Substitutions in a minibinder designed against Helicobacter BioC

The target is the biotin biosynthesis protein BioC from Helicobacter.

Target sequence: MQYRLESFLKAQQSYKENTPIQAYMREYLLRMLLDTHKKDFPDIFEFGCGQCELTYVLTKHLDYKQYICNDINKYKDIRLPQNTQHLCFDMRSVKDTPIFSQRFHLIASNACLQWLPFVETLENLKHILHANGWLLIGTFGVDNFREIREVTGIGLPYMQSHVMKEYLADSFECKVWHEERITLQFENPLEVFRHIKKGGVNALQTCYIKKSWLTQYTESHNNTLTYHIICFLAKKY

Starting minibinder sequence: MVEEVERRIPSPEDREFYREMVAVMESLGLELTENPKEAPEGPSEMSRDQLIIRALFYSFMRSVGLDKVKVRLAR

In silico complex, binder last:
């Protein structure tokens, strides 16, 4: 990462909700999709949309009739694009929603799947996809936040990449698979934990930070944090 | 154009954030444009760092109501 960008990200961590890795993942997902030259997806479903950052990216570049986005939280003052609807529900309960009776040409998600039971979720996504429907997914792998797990013992039960691919291969052609490890450097250990709590992608959001973790983090990891990102595009058989 | 866009941002803190992002973009070979034909449709020609700062810039500009300003590779 160039020095000036790195300095900017460090200086601006507390000013805005600064999620550069999730932003990178959104742009990578868009690149993977646009490189196929397919833009027409009449019905699109997005799960875990947060404040609709991926929603805005996709609706700006795709041709669609209906876009439904889901999140477990409801956010005030989000202006939705044309023909877009926001539904607030826990994705683990999608079978009990009107979504489960619909079929979509594209299902998209960024930084949400790591929270969900992978096998059950994949079966539900397969069910609500049209024949030849596509998945566009950004998520995290086993090395994500490895420094945090080593110091705190806390972490999500991330799945190994080859296991994810094996489950996908049963029902999907994996058209693109991008896997990358990105390490961020922080000035002190408190900034690492602040970054994670603001990002909303790990189990630490509700945990008290122990003083012993701060000392150990600096000594063992030099205040680094590793993202292990997985971005994939898959087509249902 | 950088200064004209800046004057349309009401908060001093947001103007400073904008200036910092523009400086980063310029150091990475990016510049602002209001001509949509000059802005690439997708990210395929950009490096990881260019994609990061462009994504952050577009998200910020949308939050302040100025999402017509685009980003291009400097030539």
């Amino acid at each position: 990462m160039q020095y000036r960008l790195e300095s900017f990200l460090k200086a601006q961590q507390s000013y805005k909700e600064n999620t550069p890795i999730q932003a990178y993942m959104r742009e990578y997902l868009l690149r993977m999709l646009l490189d196929t030259h397919k833009k027409d997806f009449p019905d699109i479903f997005e799960f875990g949309c947060g404040q609709c950052e991926l929603t805005y990216v996709l609706t700006k570049h795709l041709d669609y009739k209906q876009y439904i986005c889901n999140d477990i939280n409801k956010y005030k003052d989000i202006r939705l694009p044309q023909n877009t609807q926001h539904l607030c529900f826990d994705m683990r309960s999608v079978k009990d929603t009107p979504i489960f009776s619909q079929r979509f040409h594209l299902i998209a998600s960024n930084a949400c799947l790591q929270w969900l039971p992978f096998v059950e979720t994949l079966e539900n996504l397969k069910h609500i996809l049209h024949a030849n429907g596509w998945l566009l997914i950004g998520t995290f792998g086993v090395d994500n936040f490895r420094e945090i797990r080593e110091v705190t013992g806390i972490g999500l039960p991330y799945m190994q990449s080859h296991v994810m691919k094996e489950y996908l291969a049963d029902s999907f052609e994996c058209k693109v698979w991008h896997e990358e490890r990105i390490t961020l450097q922080f000035e002190n250990p408190l900034e690492v934990f602040r970054h994670i709590k603001k990002g909303g992608v790990n189990a630490l959001q509700t945990c008290y930070i122990k003083k012993s973790w701060l000392t150990q983090y600096t000594e063992s990891h030099n205040n680094t944090l590793t993202y292990h990102i997985i971005c994939f595009l898959a087509k249902k058989y | 154009m950088v200064e004209e866009v800046e004057r349309r941002i009401p908060s001093p803190e947001d103007r400073e954030f904008y200036r910092e992002m523009v400086a980063v973009m310029e150091s990475l070979g990016l510049e602002l444009t209001e001509n949509p034909k000059e802005a690439p449709e997708g990210p395929s020609e950009m490096s990881r760092d260019q994609l990061i700062i462009r994504a952050l810039f577009y998200s910020f500009m949308r939050s302040v109501g100025l999402d017509k300003v685009k980003v291009r590779l400097a030539r």

All structures and binding outcomes described here are computational predictions, and none comes from an assay.

The first trial makes R48E in the starting design, the initial baseline, and predicted affinity declines sharply. In helix 4 of the binder, R48 lies against target Y24 and I182 and forms a salt bridge with target E180. The variant cannot be placed on the target with confidence, plausibly because glutamate turns that attraction into repulsion.

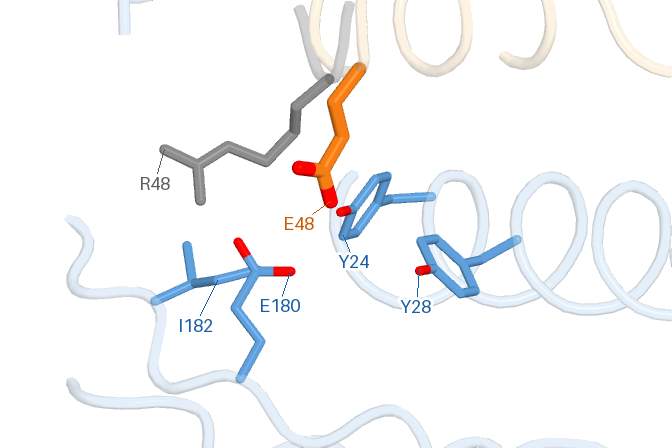
R48E laid onto the earlier design's pose, with the old side chain in gray, the new one in orange and target Y24, Y28, E180 and I182 in blue. Here and below, any dashes link polar atoms that lie close in one sampled model; the text counts only contacts that most of the models share.

With A55G, also in helix 4, the binder is expected to bind much more tightly. Alanine rests against target A23 and E27, whereas glycine only grazes them and R26, and binder L56 gains contact with A23. Glycine usually costs helix stability, but removing the methyl group here probably lets the helix settle closer to the target. This variant becomes the baseline.

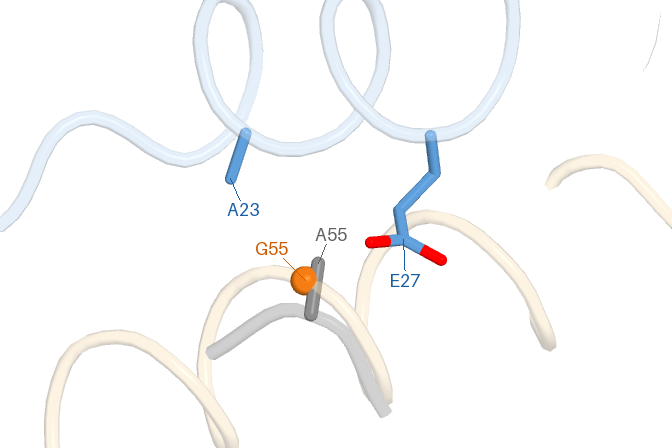
A55G beside target A23 and E27.

Against the new baseline, R48K+S59E is predicted to weaken binding. Lysine keeps the contacts with target Y24 and E180 but loses I182. Further along helix 4, S59 donates or accepts a hydrogen bond at target E53, while the replacing glutamate pairs with target R26 and brings a like charge near E53. The salt bridge from binder R62 to E53 also disappears. Either substitution could account for the decline.

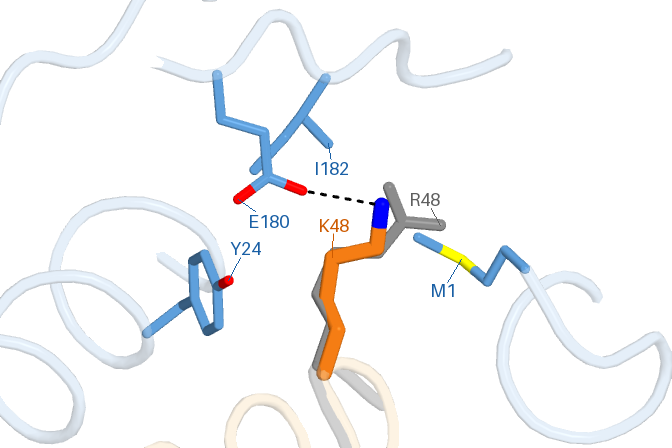
R48K among target M1, Y24, E180 and I182.

For the G55V variant, computed affinity falls steeply, and no reliable bound arrangement emerges. Glycine, alanine and valine thus rank in order of size, smallest first, which suggests that target A23 and E27 leave little room for a side chain at binder position 55.

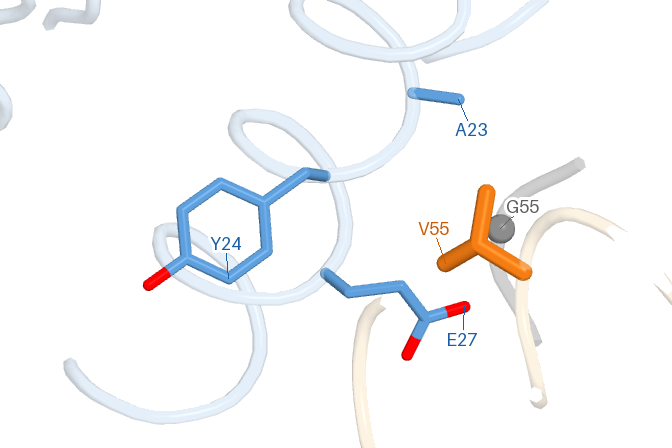
G55V with target A23, Y24 and E27.

With F17I, in helix 2, the binder is expected to bind less tightly. The phenylalanine ring contacts target F8, Q12 and Y15, of which isoleucine retains only Y15, and binder D14 loses its salt bridge to target K16. Binder D67 gains contacts with target Y56, but these apparently cannot replace the broad aromatic surface.

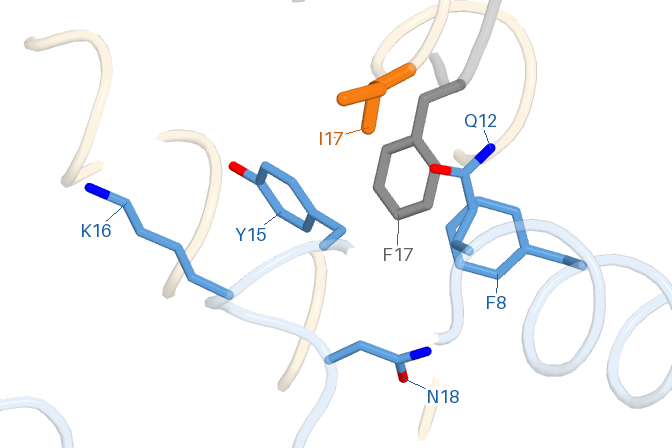
F17I among target F8, Q12, Y15, K16 and N18.

Relative to the baseline, P40D+S59D is predicted to make a better binder. P40, in helix 3, has no persistent target contact, whereas aspartate lies against target L34 and hydrogen-bonds to H61. Binder position 59 trades its hydrogen bond to target E53 for a salt bridge with R26. Elsewhere, binder P43 gains a backbone hydrogen bond to target R31, and binder R54 and Y58 close onto target E27, although the bridge from binder R62 to target E53 is lost. The gain cannot be assigned to either substitution alone, and both join A55G in the baseline.

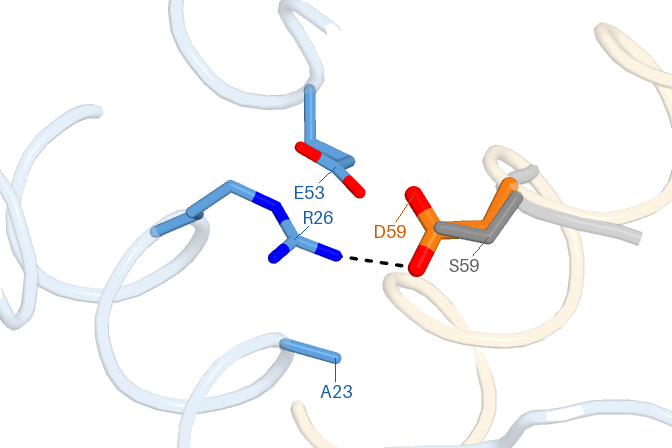
S59D near target A23, R26 and E53.

Modelled affinity declines for the L56F variant. This helix 4 leucine fits against target P20 and A23. Phenylalanine keeps P20 and reaches target F8 and N18 but gives up A23, while binder F17, D40 and I52 lose packing of their own. The larger ring may push the binder slightly out of register.

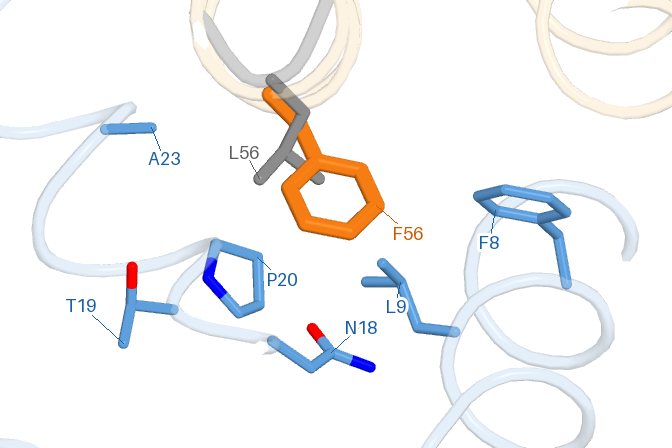
L56F among target F8, L9, N18, T19, P20 and A23.

With D49T, weaker binding is expected. D49, in helix 4, nestles against M1, Q2 and L5 at the target's N-terminus and hydrogen-bonds to the backbone of Q2. Threonine keeps only L5, and contacts from binder L28 to target Q2 and binder S44 to target D35 lapse. The carboxylate seems better suited to holding this end of the target chain.

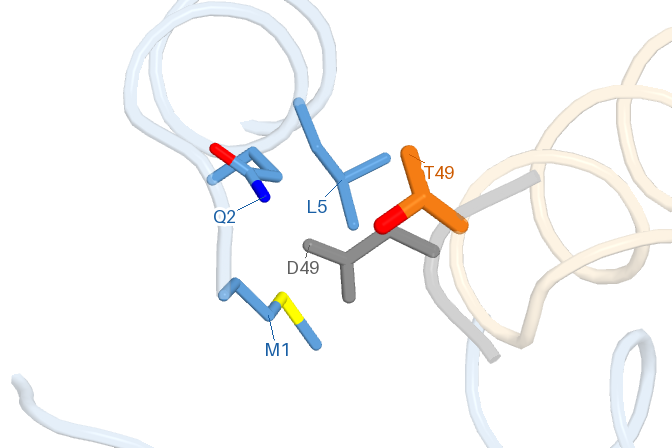
D49T beside target M1, Q2 and L5.

Against the baseline, R54H is predicted to give a poorer binder. Histidine still touches target E27 from helix 4, but a hydrogen bond replaces arginine's salt bridge, and binder D40 loses its hold on target L34 and H61. A shorter, mostly neutral side chain is probably a weaker partner for the glutamate.

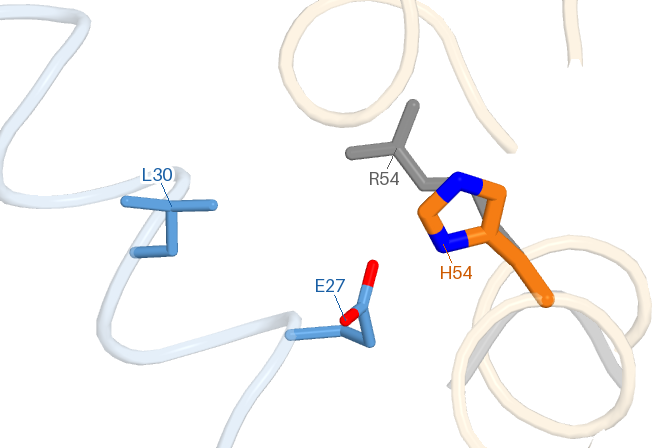
R54H with target E27 and L30.

For the D14Y+M46Q variant, predicted affinity drops. In helix 2, D14 makes backbone and side-chain hydrogen bonds to target Y15 and a salt bridge to K16, whereas tyrosine merely brushes Y15. In a binder loop, M46 has a backbone hydrogen bond to target R31, which glutamine scarcely contacts. Both sites lose polar interactions, so the trial does not separate their costs.

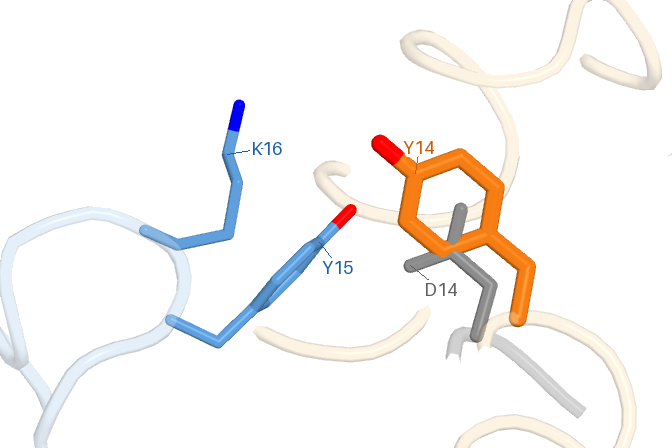
D14Y beside target Y15 and K16.

With E13R, the binder is expected to bind about as tightly as before, and the baseline is retained. Arginine loses the backbone hydrogen bond from this helix 2 position to target Y15 but still lies against that residue. The charge here appears to matter little.

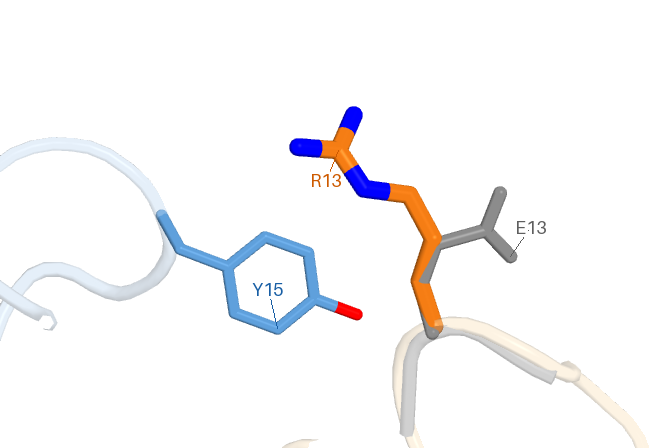
E13R next to target Y15.

Compared with the baseline, D40H is predicted to weaken the binder. Histidine touches target L34 and H61 but lacks aspartate's hydrogen bond to H61, and binder S44 loses its bond to target D35. This suggests that the polar interaction at position 40 adds something that packing alone does not.

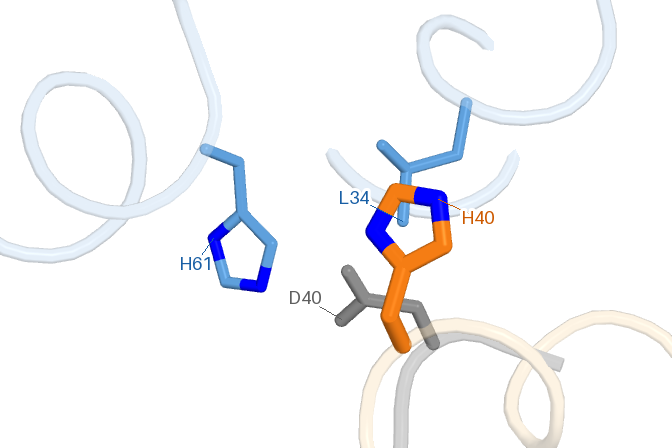
D40H with target L34 and H61.

For the P43I variant, computed affinity improves greatly. The loop proline contacts only target R31. Isoleucine preserves both the packing and the backbone hydrogen bond there and extends to target L30 and L34. Covering these leucines with a hydrophobic side chain likely outweighs the packing that binder R54 and Y58 lose at target E27. P43I is carried into the baseline.

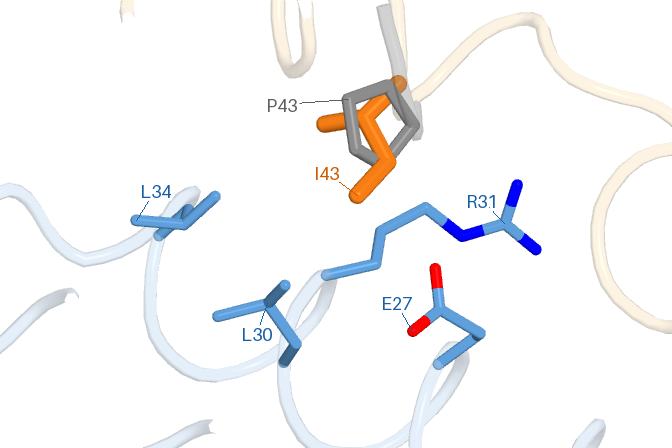
P43I among target E27, L30, R31 and L34.

With F17Y+D67T, binding is expected to stay about the same. Tyrosine keeps the ring's contacts with target F8, Q12 and Y15, though not K16, while threonine gives up a salt bridge from a binder loop to target K60. Binder E13 and D14 lose backbone hydrogen bonds to target Y15, and binder Y58 regains target E27. The effects may be small or may offset each other, and neither substitution is kept.

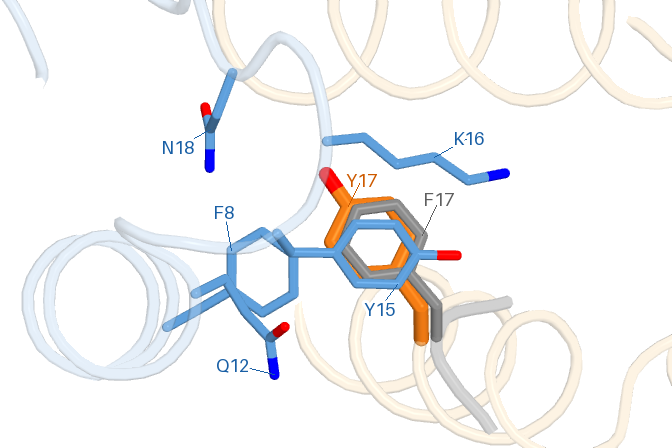
F17Y among target F8, Q12, Y15, K16 and N18.

Against the baseline, P10K is predicted to leave binding essentially unchanged. Neither residue makes lasting contact with the target from this loop position, which probably explains the indifference, and the substitution is not adopted.

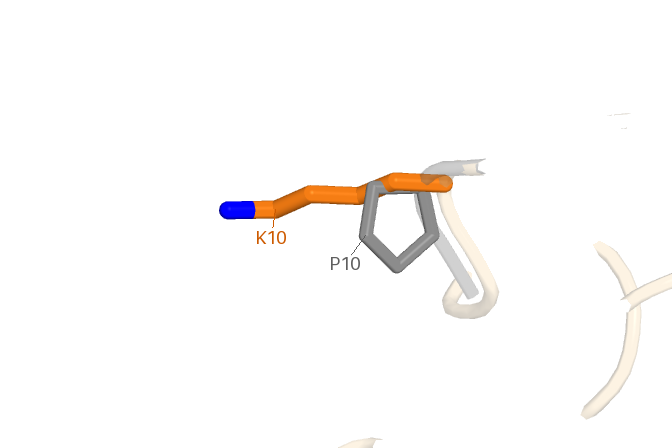
P10K, with no target residue near enough to be drawn.

The best design of the series carries P40D+P43I+A55G+S59D. It is predicted to bind far better than the start, and its interface is modelled with confidence.

Final minibinder sequence: MVEEVERRIPSPEDREFYREMVAVMESLGLELTENPKEADEGISEMSRDQLIIRGLFYDFMRSVGLDKVKVRLAR

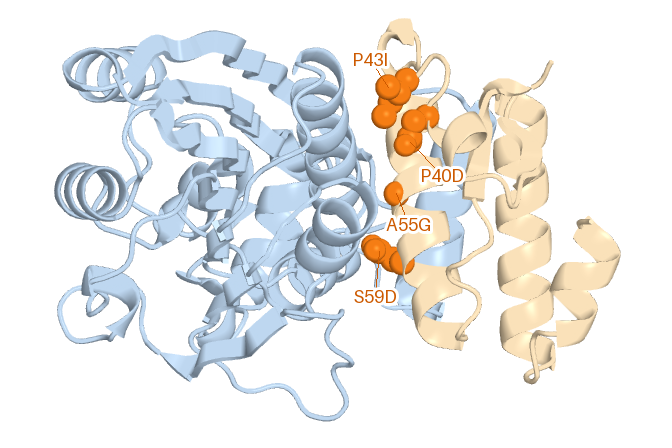
The whole final complex, with the target in pale blue, the binder in pale orange and the side chains that differ from the start as orange spheres.

The predictions favor a binder whose helix 4 fits closely against BioC, with glycine at 55 and leucine at 56 near target A23. Around them, they favor matched polar partners: arginine at 48 for target E180, aspartate at 49 for the backbone of target Q2, and arginine at 54 for target E27. Aspartates at 40 and 59, facing target H61 and R26, are favored as a pair. Beyond helix 4, the preferred design offers hydrophobic isoleucine at 43 to target L30 and L34 and an aromatic ring at 17 to target F8, Q12 and Y15, and it retains the polar contacts of binder D14 and M46.

Binder positions 10 and 13 tolerate the basic residues tried. The predictions disfavor a negative charge at 48 and added bulk at 55 most strongly, followed by a larger ring at 56 in place of leucine, loss of the ring at 17, and replacements that surrender the hydrogen bonds or salt bridge at 40, 49 and 54.